The target is a BolA family transcriptional regulator from Gammaproteobacteria. Its site combines a helical surface with a neighboring loop and strand, and the binder is a nanobody.

Target sequence: MLDKNIKKILEDNINEAVVEVTGDGSKYTVKIISDVFTGKSKLARHKIIYSYLNKYIQSGEIHALTIISMTKNEISDYS

Starting nanobody: QVQLVESGGGLVQPGGRLRLSCAASGFTSSINAMQWYRQSPGTERELVAAIFLLDGDIDYGDSVKGRFTISRDNAKTTVYLEMNSLKPEDTATYYCSAMRGLVDYWGRGTQVTVSS

In silico complex, binder last:
């Protein structure tokens, strides 16, 4: 149940994060909404998320990780 | 061991063009992103462009948007930076970087000088 562990870790460590994780046991996609990403590049956001998941990446339990990160303002693009 | 080798730097006049290349070797597992950074004397390294190898997304530094283009070859072994409309403030050492988790790999850098 690595997807549930990923969700819990990210929600516990990233302020006000709303996290959705999908995956096939090897490759995972993380959708995450948090205003801590405000003003941060996609690369900076990736490094924040990697800081909490690094042990799974290094062990190979996460073989590939796709990250979709956004602020609250970024999820409402209906203008 | 992972090696990143930059090439394509040089001296160019304002308004000119250059294409930088970064040849990557020694990768044994997934690389999340490859990037170009630059650094002028007395400054910190600045992100120029990043390409995310798993989904193809691209990110640019604000100062280069619309002028620089990052790309890669089909085999994902070489990353390029096309630099157009070059300005004196683009003068810097340009570094290729690759990221796997929190581990960053760096090339030696290539010098770009924009001067009349």
């Amino acid at each position: 149940m690595l997807d549930k562990n990923i969700k819990k870790i990210l929600e516990d460590n990233i302020n006000e994060a709303v996290v959705e994780v999908t995956g096939d046991g090897s490759k995972y996609t993380v959708k995450i909404i948090s205003d801590v990403f405000t003003g941060k590049s996609k690369l900076a956001r990736h490094k924040i998320i990697y800081s909490y998941l690094n042990k799974y990446i290094q062990s190979g339990e996460i073989h590939a990780l796709t990250i979709i990160s956004m602020t609250k303002n970024e999820i409402s693009d209906y203008s | 061991q992972v090696q990143l080798v930059e090439s394509g730097g040089g001296l160019v006049q304002p308004g000119g063009r250059l294409r930088l290349s970064c040849a990557a070797s020694g990768f044994t597992s997934s690389i999340n992103a490859m990037q170009w950074y630059r650094q002028s004397p007395g400054t910190e390294r600045e992100l120029v462009a990043a390409i995310f190898l798993l989904d193809g997304d691209i990110d640019y530094g604000d100062s280069v948007k619309g002028r620089f283009t990052i790309s890669r070859d089909n085999a994902k072994t070489t990353v390029y930076l096309e630099m157009n409309s070059l300005k004196p403030e683009d003068t810097a050492t340009y570094y290729c970087s690759a990221m796997r988790g929190l581990v960053d790999y760096w090339g030696r850098g290539t010098q770009v000088t924009v001067s009349s």

The site's helical residues lie between target Lys42 and Gln58, followed by His63 in the loop and Ala64 to Thr66 in the strand. Numbering runs sequentially along each chain, and all substitutions are in the binder. Every structure and outcome here is computed, and none has been checked by experiment.

## Candidate 1

What does Phe52His+Val103Ile do to the starting design? It is predicted to destabilize the complex. Binder Phe52 in CDR2 rests against target Lys42, Leu43 and His46, while binder Val103 only grazes target Gln58. The variant cannot be placed reliably; a smaller, more polar ring may cover that patch poorly, though neither substitution is tested alone.

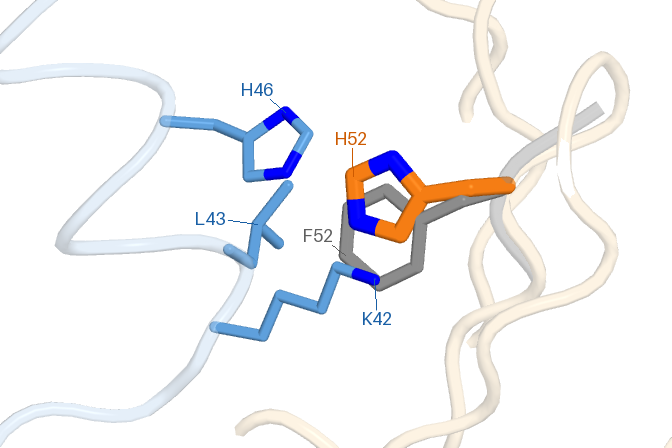
Phe52His overlaid on the earlier pose, with the old side chain gray, the new one orange, and target Lys42, Leu43 and His46 blue. Dashes in these pictures mark polar contacts in a single prediction; only those that persist from model to model count as bonds in the text.

## Candidate 2

How does Ser30Gly fare? It is predicted to be neutral and is not kept. This CDR1 serine merely brushes target His63, so glycine, which makes no lasting contact, appears to give up little.

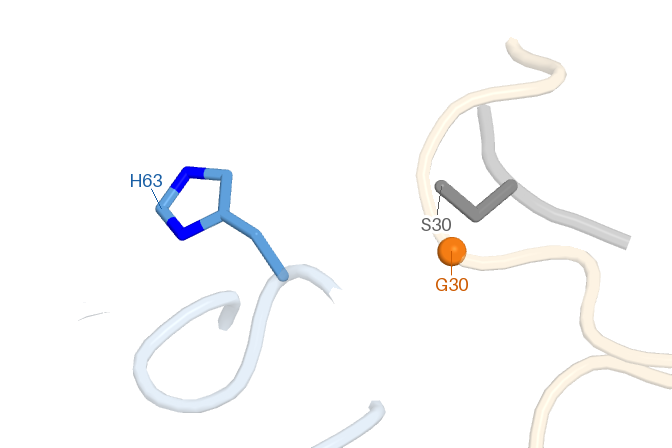
Ser30Gly beside target His63.

## Candidate 3

What follows from Asp55Asn? The calculation disfavors it. Binder Asp55 in CDR2 scarcely reaches target Thr66, and the variant has no dependable pose. Asparagine removes a negative charge, but that faint contact does not explain the result.

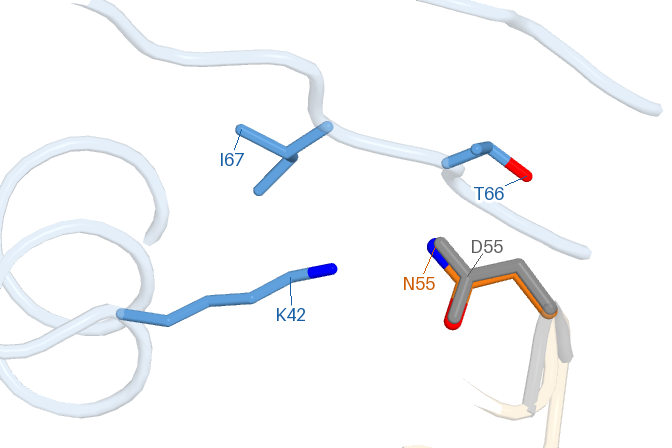
Asp55Asn overlaid on the earlier pose, near target Lys42, Thr66 and Ile67.

## Candidate 4

How does Met99Phe compare? It is far superior by the score and becomes the best design so far. Binder Met99 in CDR3 lies against target Leu43, Lys47 and Tyr50; phenylalanine keeps Lys47 and Tyr50, its flat ring plausibly suiting the lysine's hydrocarbon stem and the aromatic tyrosine. The pose also shifts: binder Ser29 gains a hydrogen bond to target Gln58, and binder Leu54 meets target Tyr50 and Ile57.

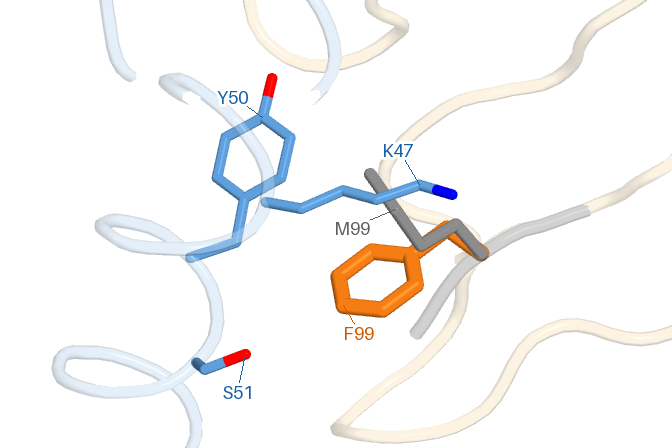
Met99Phe near target Lys47, Tyr50 and Ser51, with the old binder overlaid on the new pose.

## Candidate 5

What happens with Ser30Gly+Asn32Thr? The pair is strongly favored by the calculation and is carried forward. Binder residue 30 keeps its backbone hydrogen bond to target Gln58. Threonine retains the asparagine's contact with target Tyr50 and adds Ile57, perhaps because its methyl group suits that nonpolar surface.

Elsewhere, binder Gln35 gains a hydrogen bond to target Lys47, binder Leu54 trades target Tyr50 for Ala64, and binder Ser29 loses its hydrogen bond. Ser30Gly was neutral alone, but before the pose shifted, so the credit cannot be divided.

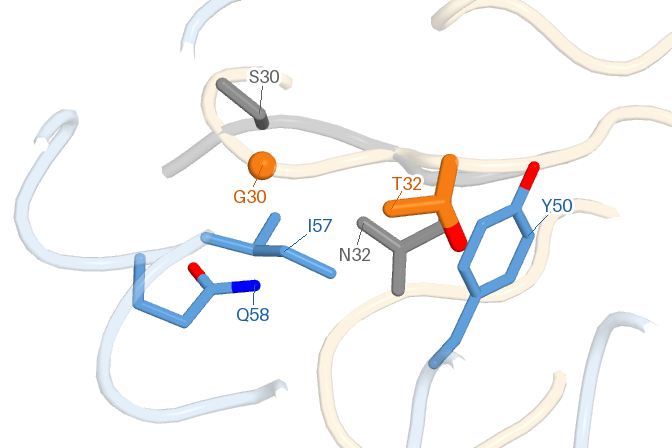
Ser30Gly+Asn32Thr with target Tyr50, Ile57 and Gln58.

## Candidate 6

Does Thr32Ala+Leu54Tyr help or hurt? It is expected to hurt relative to the best design so far. Alanine keeps target Tyr50 but loses Ile57. Tyrosine preserves the leucine's contacts with target Ile57, Ala64 and Leu65 and adds Ile62 and His63, while binder Asp55 gains hydrogen bonds. The extra contacts may fail to repay the loss of threonine, or the bulky ring may carry its own cost.

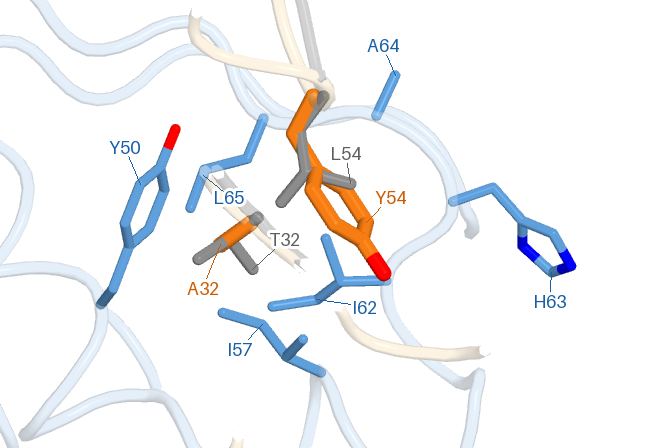
Thr32Ala+Leu54Tyr with target Tyr50, Ile57 and Ile62 through Leu65.

## Candidate 7

What is the effect of Ala50Ile? It is predicted to be highly deleterious. Binder Ala50 in CDR2 sits against target Leu43, and no reliable arrangement emerges with isoleucine. The space probably fits a methyl group but not a larger, branched side chain.

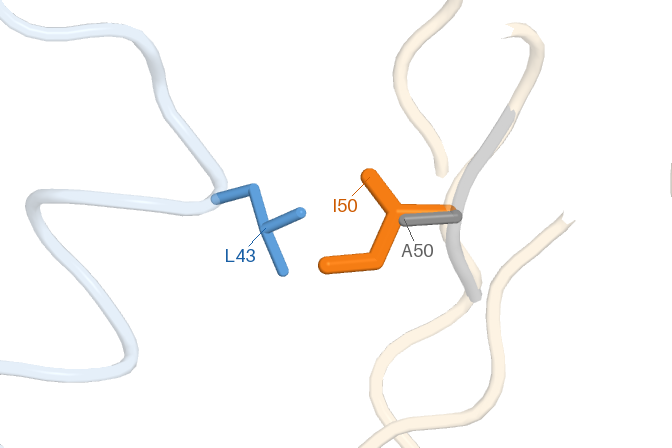
Ala50Ile overlaid on the earlier pose, beside target Leu43.

## Candidate 8

Where does Ala33Ile+Phe99Gln stand? It is far inferior by the score. Alanine in CDR1 only skims target Leu43, whereas isoleucine presses against Leu43, Lys47 and Tyr50. Glutamine keeps target Lys47 but loses Tyr50, and the hydrogen bond from binder Arg100 to target Gln58 disappears. Lost aromatic packing, crowding by isoleucine, or both could be responsible.

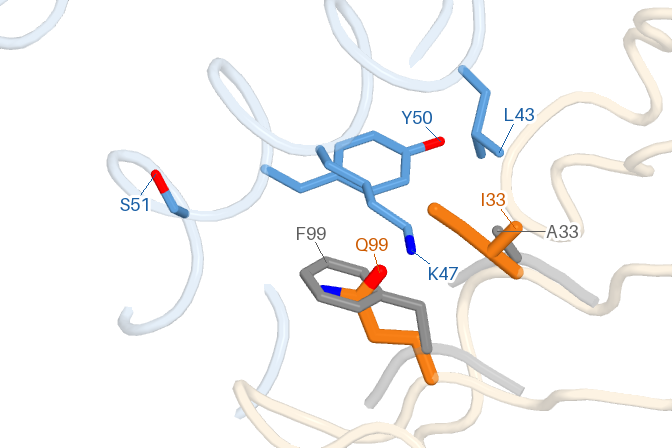
Ala33Ile+Phe99Gln with target Leu43, Lys47, Tyr50 and Ser51.

## Candidate 9

What comes of Ala50Ile+Gly101Ser? The calculation strongly disfavors it. Beforehand, binder Ala50 contacts target Leu43 and binder Gly101 lightly touches target Asn54 and Gln58; afterward, the binder's placement is uncertain. Ala50Ile alone already carries a large penalty, and serine does not rescue it.

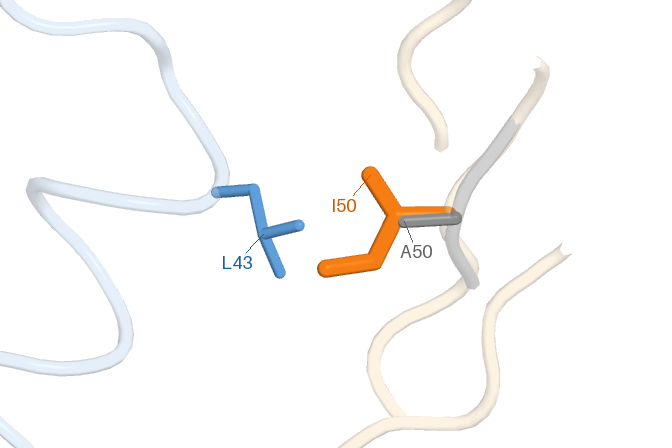
Ala50Ile from this pair, overlaid on the earlier pose near target Leu43.

## Candidate 10

How does the complex respond to Ala33Trp+Asp104Gln? It is predicted to be greatly destabilized, and no trustworthy pose is found. Tryptophan may overfill the alanine's space beside target Leu43, while glutamine lacks the charge behind binder Asp104's salt bridge to target Lys47. Either could account for the loss.

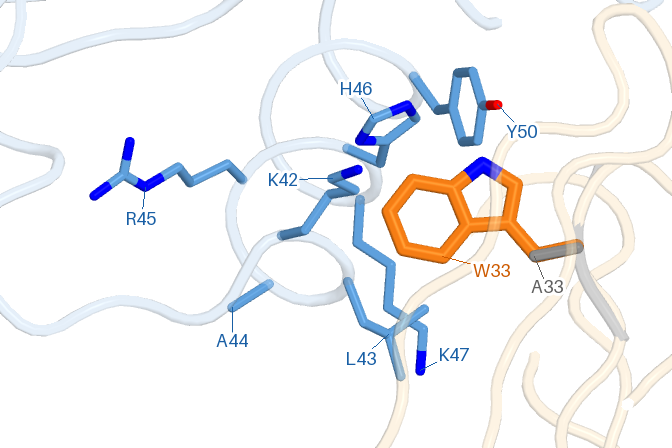
Ala33Trp overlaid on the earlier pose, near target Lys42 through Lys47 and Tyr50.

## Candidate 11

What does Ser29Asn+Phe99Tyr do? It comes out about level by the score and is not adopted. Binder residue 29 remains marginal at target Gln58, and tyrosine contacts target Lys47 and Tyr50 as phenylalanine does. Binder Gln35 loses a hydrogen bond while binder Asp55 gains one. Position 99 appears to accept either ring.

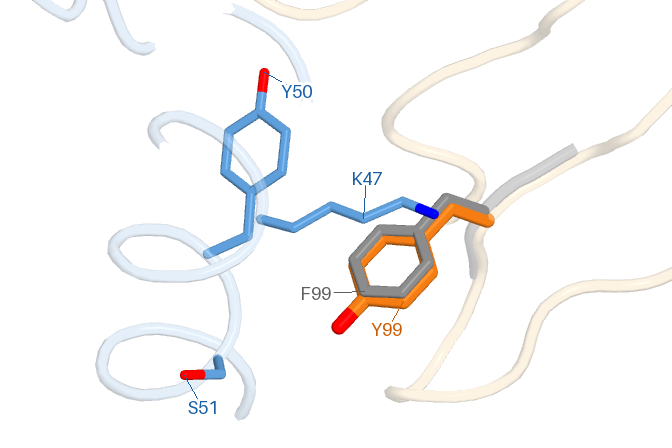
Phe99Tyr with target Lys47, Tyr50 and Ser51.

## Candidate 12

How does Leu54Ala+Asp104Ile perform? It is expected to hurt severely. Binder Leu54 nestles among target Ile57, Ala64 and Leu65, with a hydrogen bond between its backbone and that of Leu65. Alanine offers much less nonpolar surface, and isoleucine cannot replace the aspartate's salt bridge to target Lys47. The variant's pose is uncertain, and both losses may contribute.

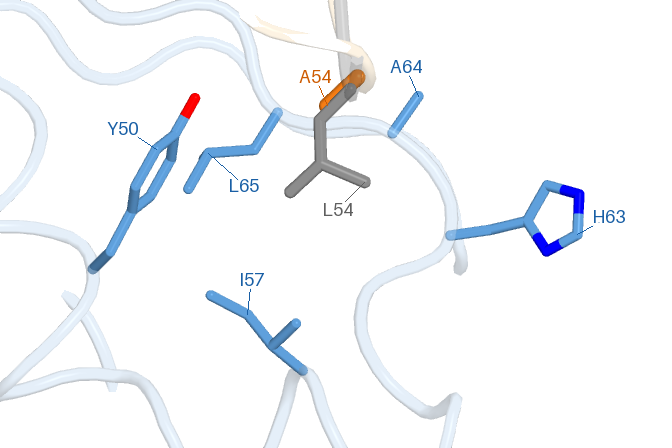
Leu54Ala overlaid on the earlier pose, near target Ile57, Ala64 and Leu65.

## Candidate 13

What is predicted for Thr32Asn+Asp57Pro? The pair is strongly disfavored by the calculation. It removes the threonine lying against target Tyr50 and Ile57 and the aspartate that forms a salt bridge with target Lys42. Proline may also distort CDR2, but no convincing pose emerges and the causes cannot be separated.

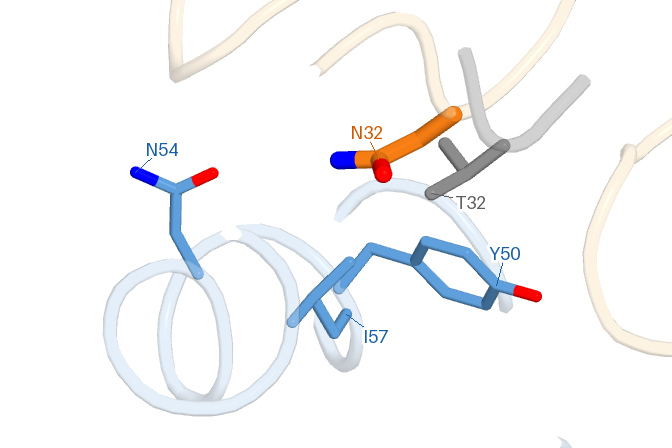
Thr32Asn with target Tyr50, Asn54 and Ile57.

## Candidate 14

Is Phe99Asp favored or disfavored? It is heavily disfavored by the calculation. Aspartate forms a salt bridge with target Lys47 but gives up the ring's packing against Lys47 and Tyr50. Binder Asp104 loses its own bridge to that lysine, and binder Arg100 loses its bond to target Gln58. Charge pairing here seems a poor replacement for aromatic packing.

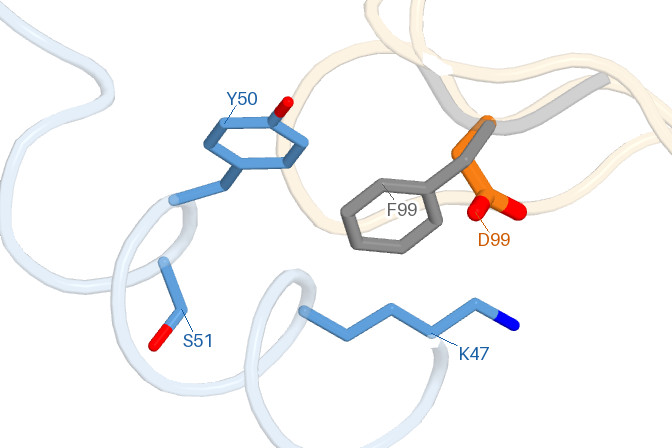
Phe99Asp with target Lys47, Tyr50 and Ser51.

## Candidate 15

How does Phe99Leu+Arg100Ser compare with the best design so far? It is inferior by the score. Leucine still reaches target Lys47 and Tyr50, but serine drops the arginine's hydrogen bond to target Gln58, and binder Thr32 loses target Ile57. The missing ring, the missing bond or both may matter.

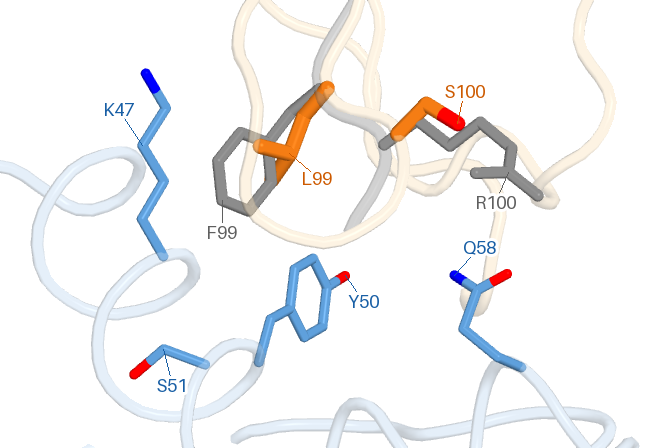
Phe99Leu+Arg100Ser with target Lys47, Tyr50, Ser51 and Gln58.

## Candidate 16

What results from Asp55Ser+Leu102Thr? It is predicted to be beneficial and becomes the best design so far. Serine only brushes target Leu65 and Thr66, where aspartate sat closer, and threonine keeps the leucine's contact with target Ser51. A small polar residue may suit that serine neighbor. However, binder Gln35 and Asp59 lose hydrogen bonds, so the contacts do not explain the gain.

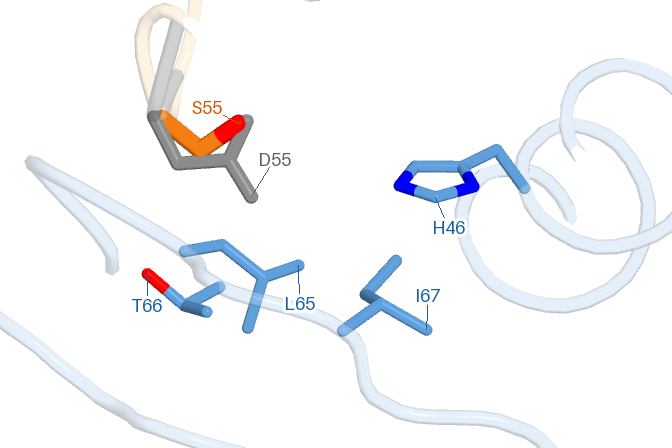
Asp55Ser with target His46, Leu65, Thr66 and Ile67.

## Candidate 17

Will Thr32Leu+Leu53Ser help or hurt? It is expected to hurt greatly. Leucine at binder position 32 touches target Tyr50 and Ile57 as threonine does, and position 53 has no persistent target contact either way. Binder Gln35 and Asp59 even regain their hydrogen bonds. The contacts leave this unexplained, though altered loop shape is a possibility.

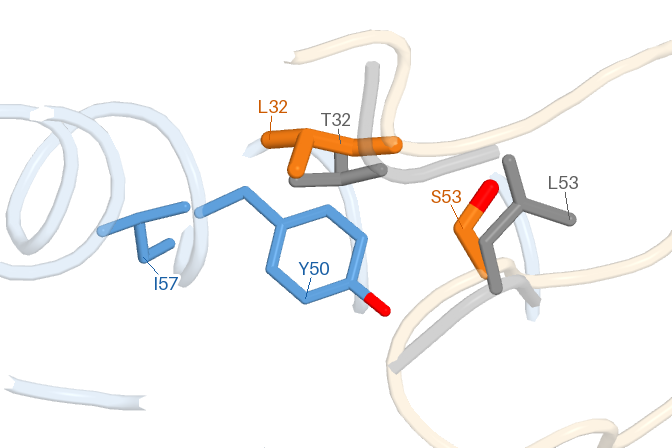
Thr32Leu+Leu53Ser with target Tyr50 and Ile57.

## Candidate 18

How does Asp59Pro turn out? It is predicted to destabilize the complex sharply. Proline keeps the aspartate's contact with target Lys42, and binder Gln35 regains its hydrogen bond, but binder Phe99 loses target Tyr50. Proline's rigid backbone may disturb CDR2 enough to affect packing elsewhere.

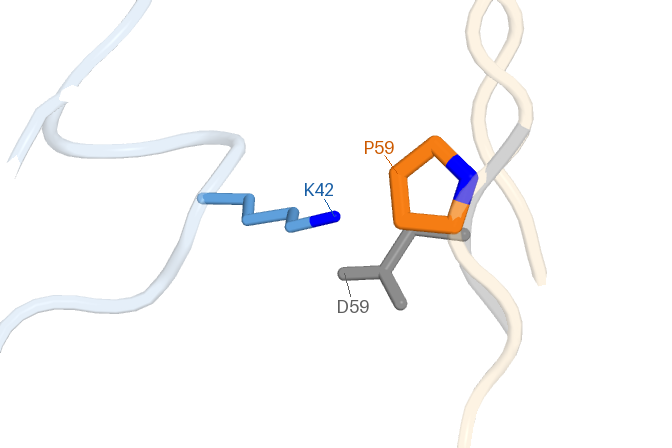
Asp59Pro beside target Lys42.

## What the predictions favor

Candidate 16 is the best overall, far superior to the start by the score, and its interface is predicted with confidence. It carries Ser30Gly+Asn32Thr+Asp55Ser+Met99Phe+Leu102Thr.

Final nanobody: QVQLVESGGGLVQPGGRLRLSCAASGFTSGITAMQWYRQSPGTERELVAAIFLLSGDIDYGDSVKGRFTISRDNAKTTVYLEMNSLKPEDTATYYCSAFRGTVDYWGRGTQVTVSS

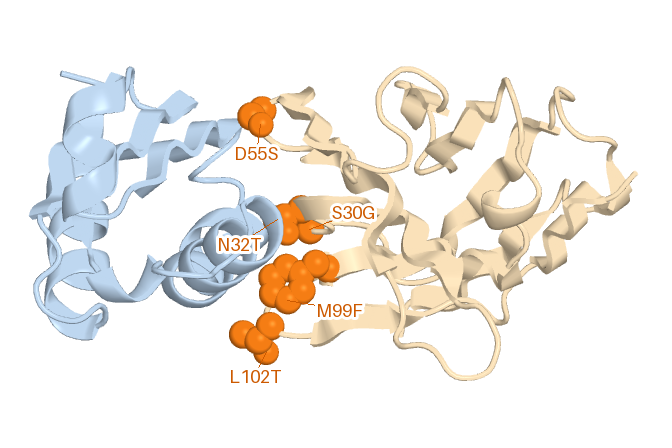
The final complex, with the target pale blue, the binder pale orange and side chains that differ from the start as orange spheres.

The clearest predicted preference is an aromatic ring at binder position 99, against target Lys47 and Tyr50. The favored design also sets a compact Thr32 against target Tyr50 and Ile57, an aromatic Phe52 over target Lys42, Leu43 and His46, and a nonpolar Leu54 along the target strand. Around these, binder Asp104 pairs with target Lys47, while binder Arg100 and the Gly30 backbone hydrogen-bond to target Gln58. Small polar residues at binder positions 55 and 102 are favored together.

Within the binder, the predictions argue against isoleucine at 50, proline at 59, aspartate at 99 and, in the starting design, asparagine at 55. Paired substitutions suggest, less firmly, keeping position 33 small and 104 acidic. Additional contacts alone do not ensure a better predicted complex.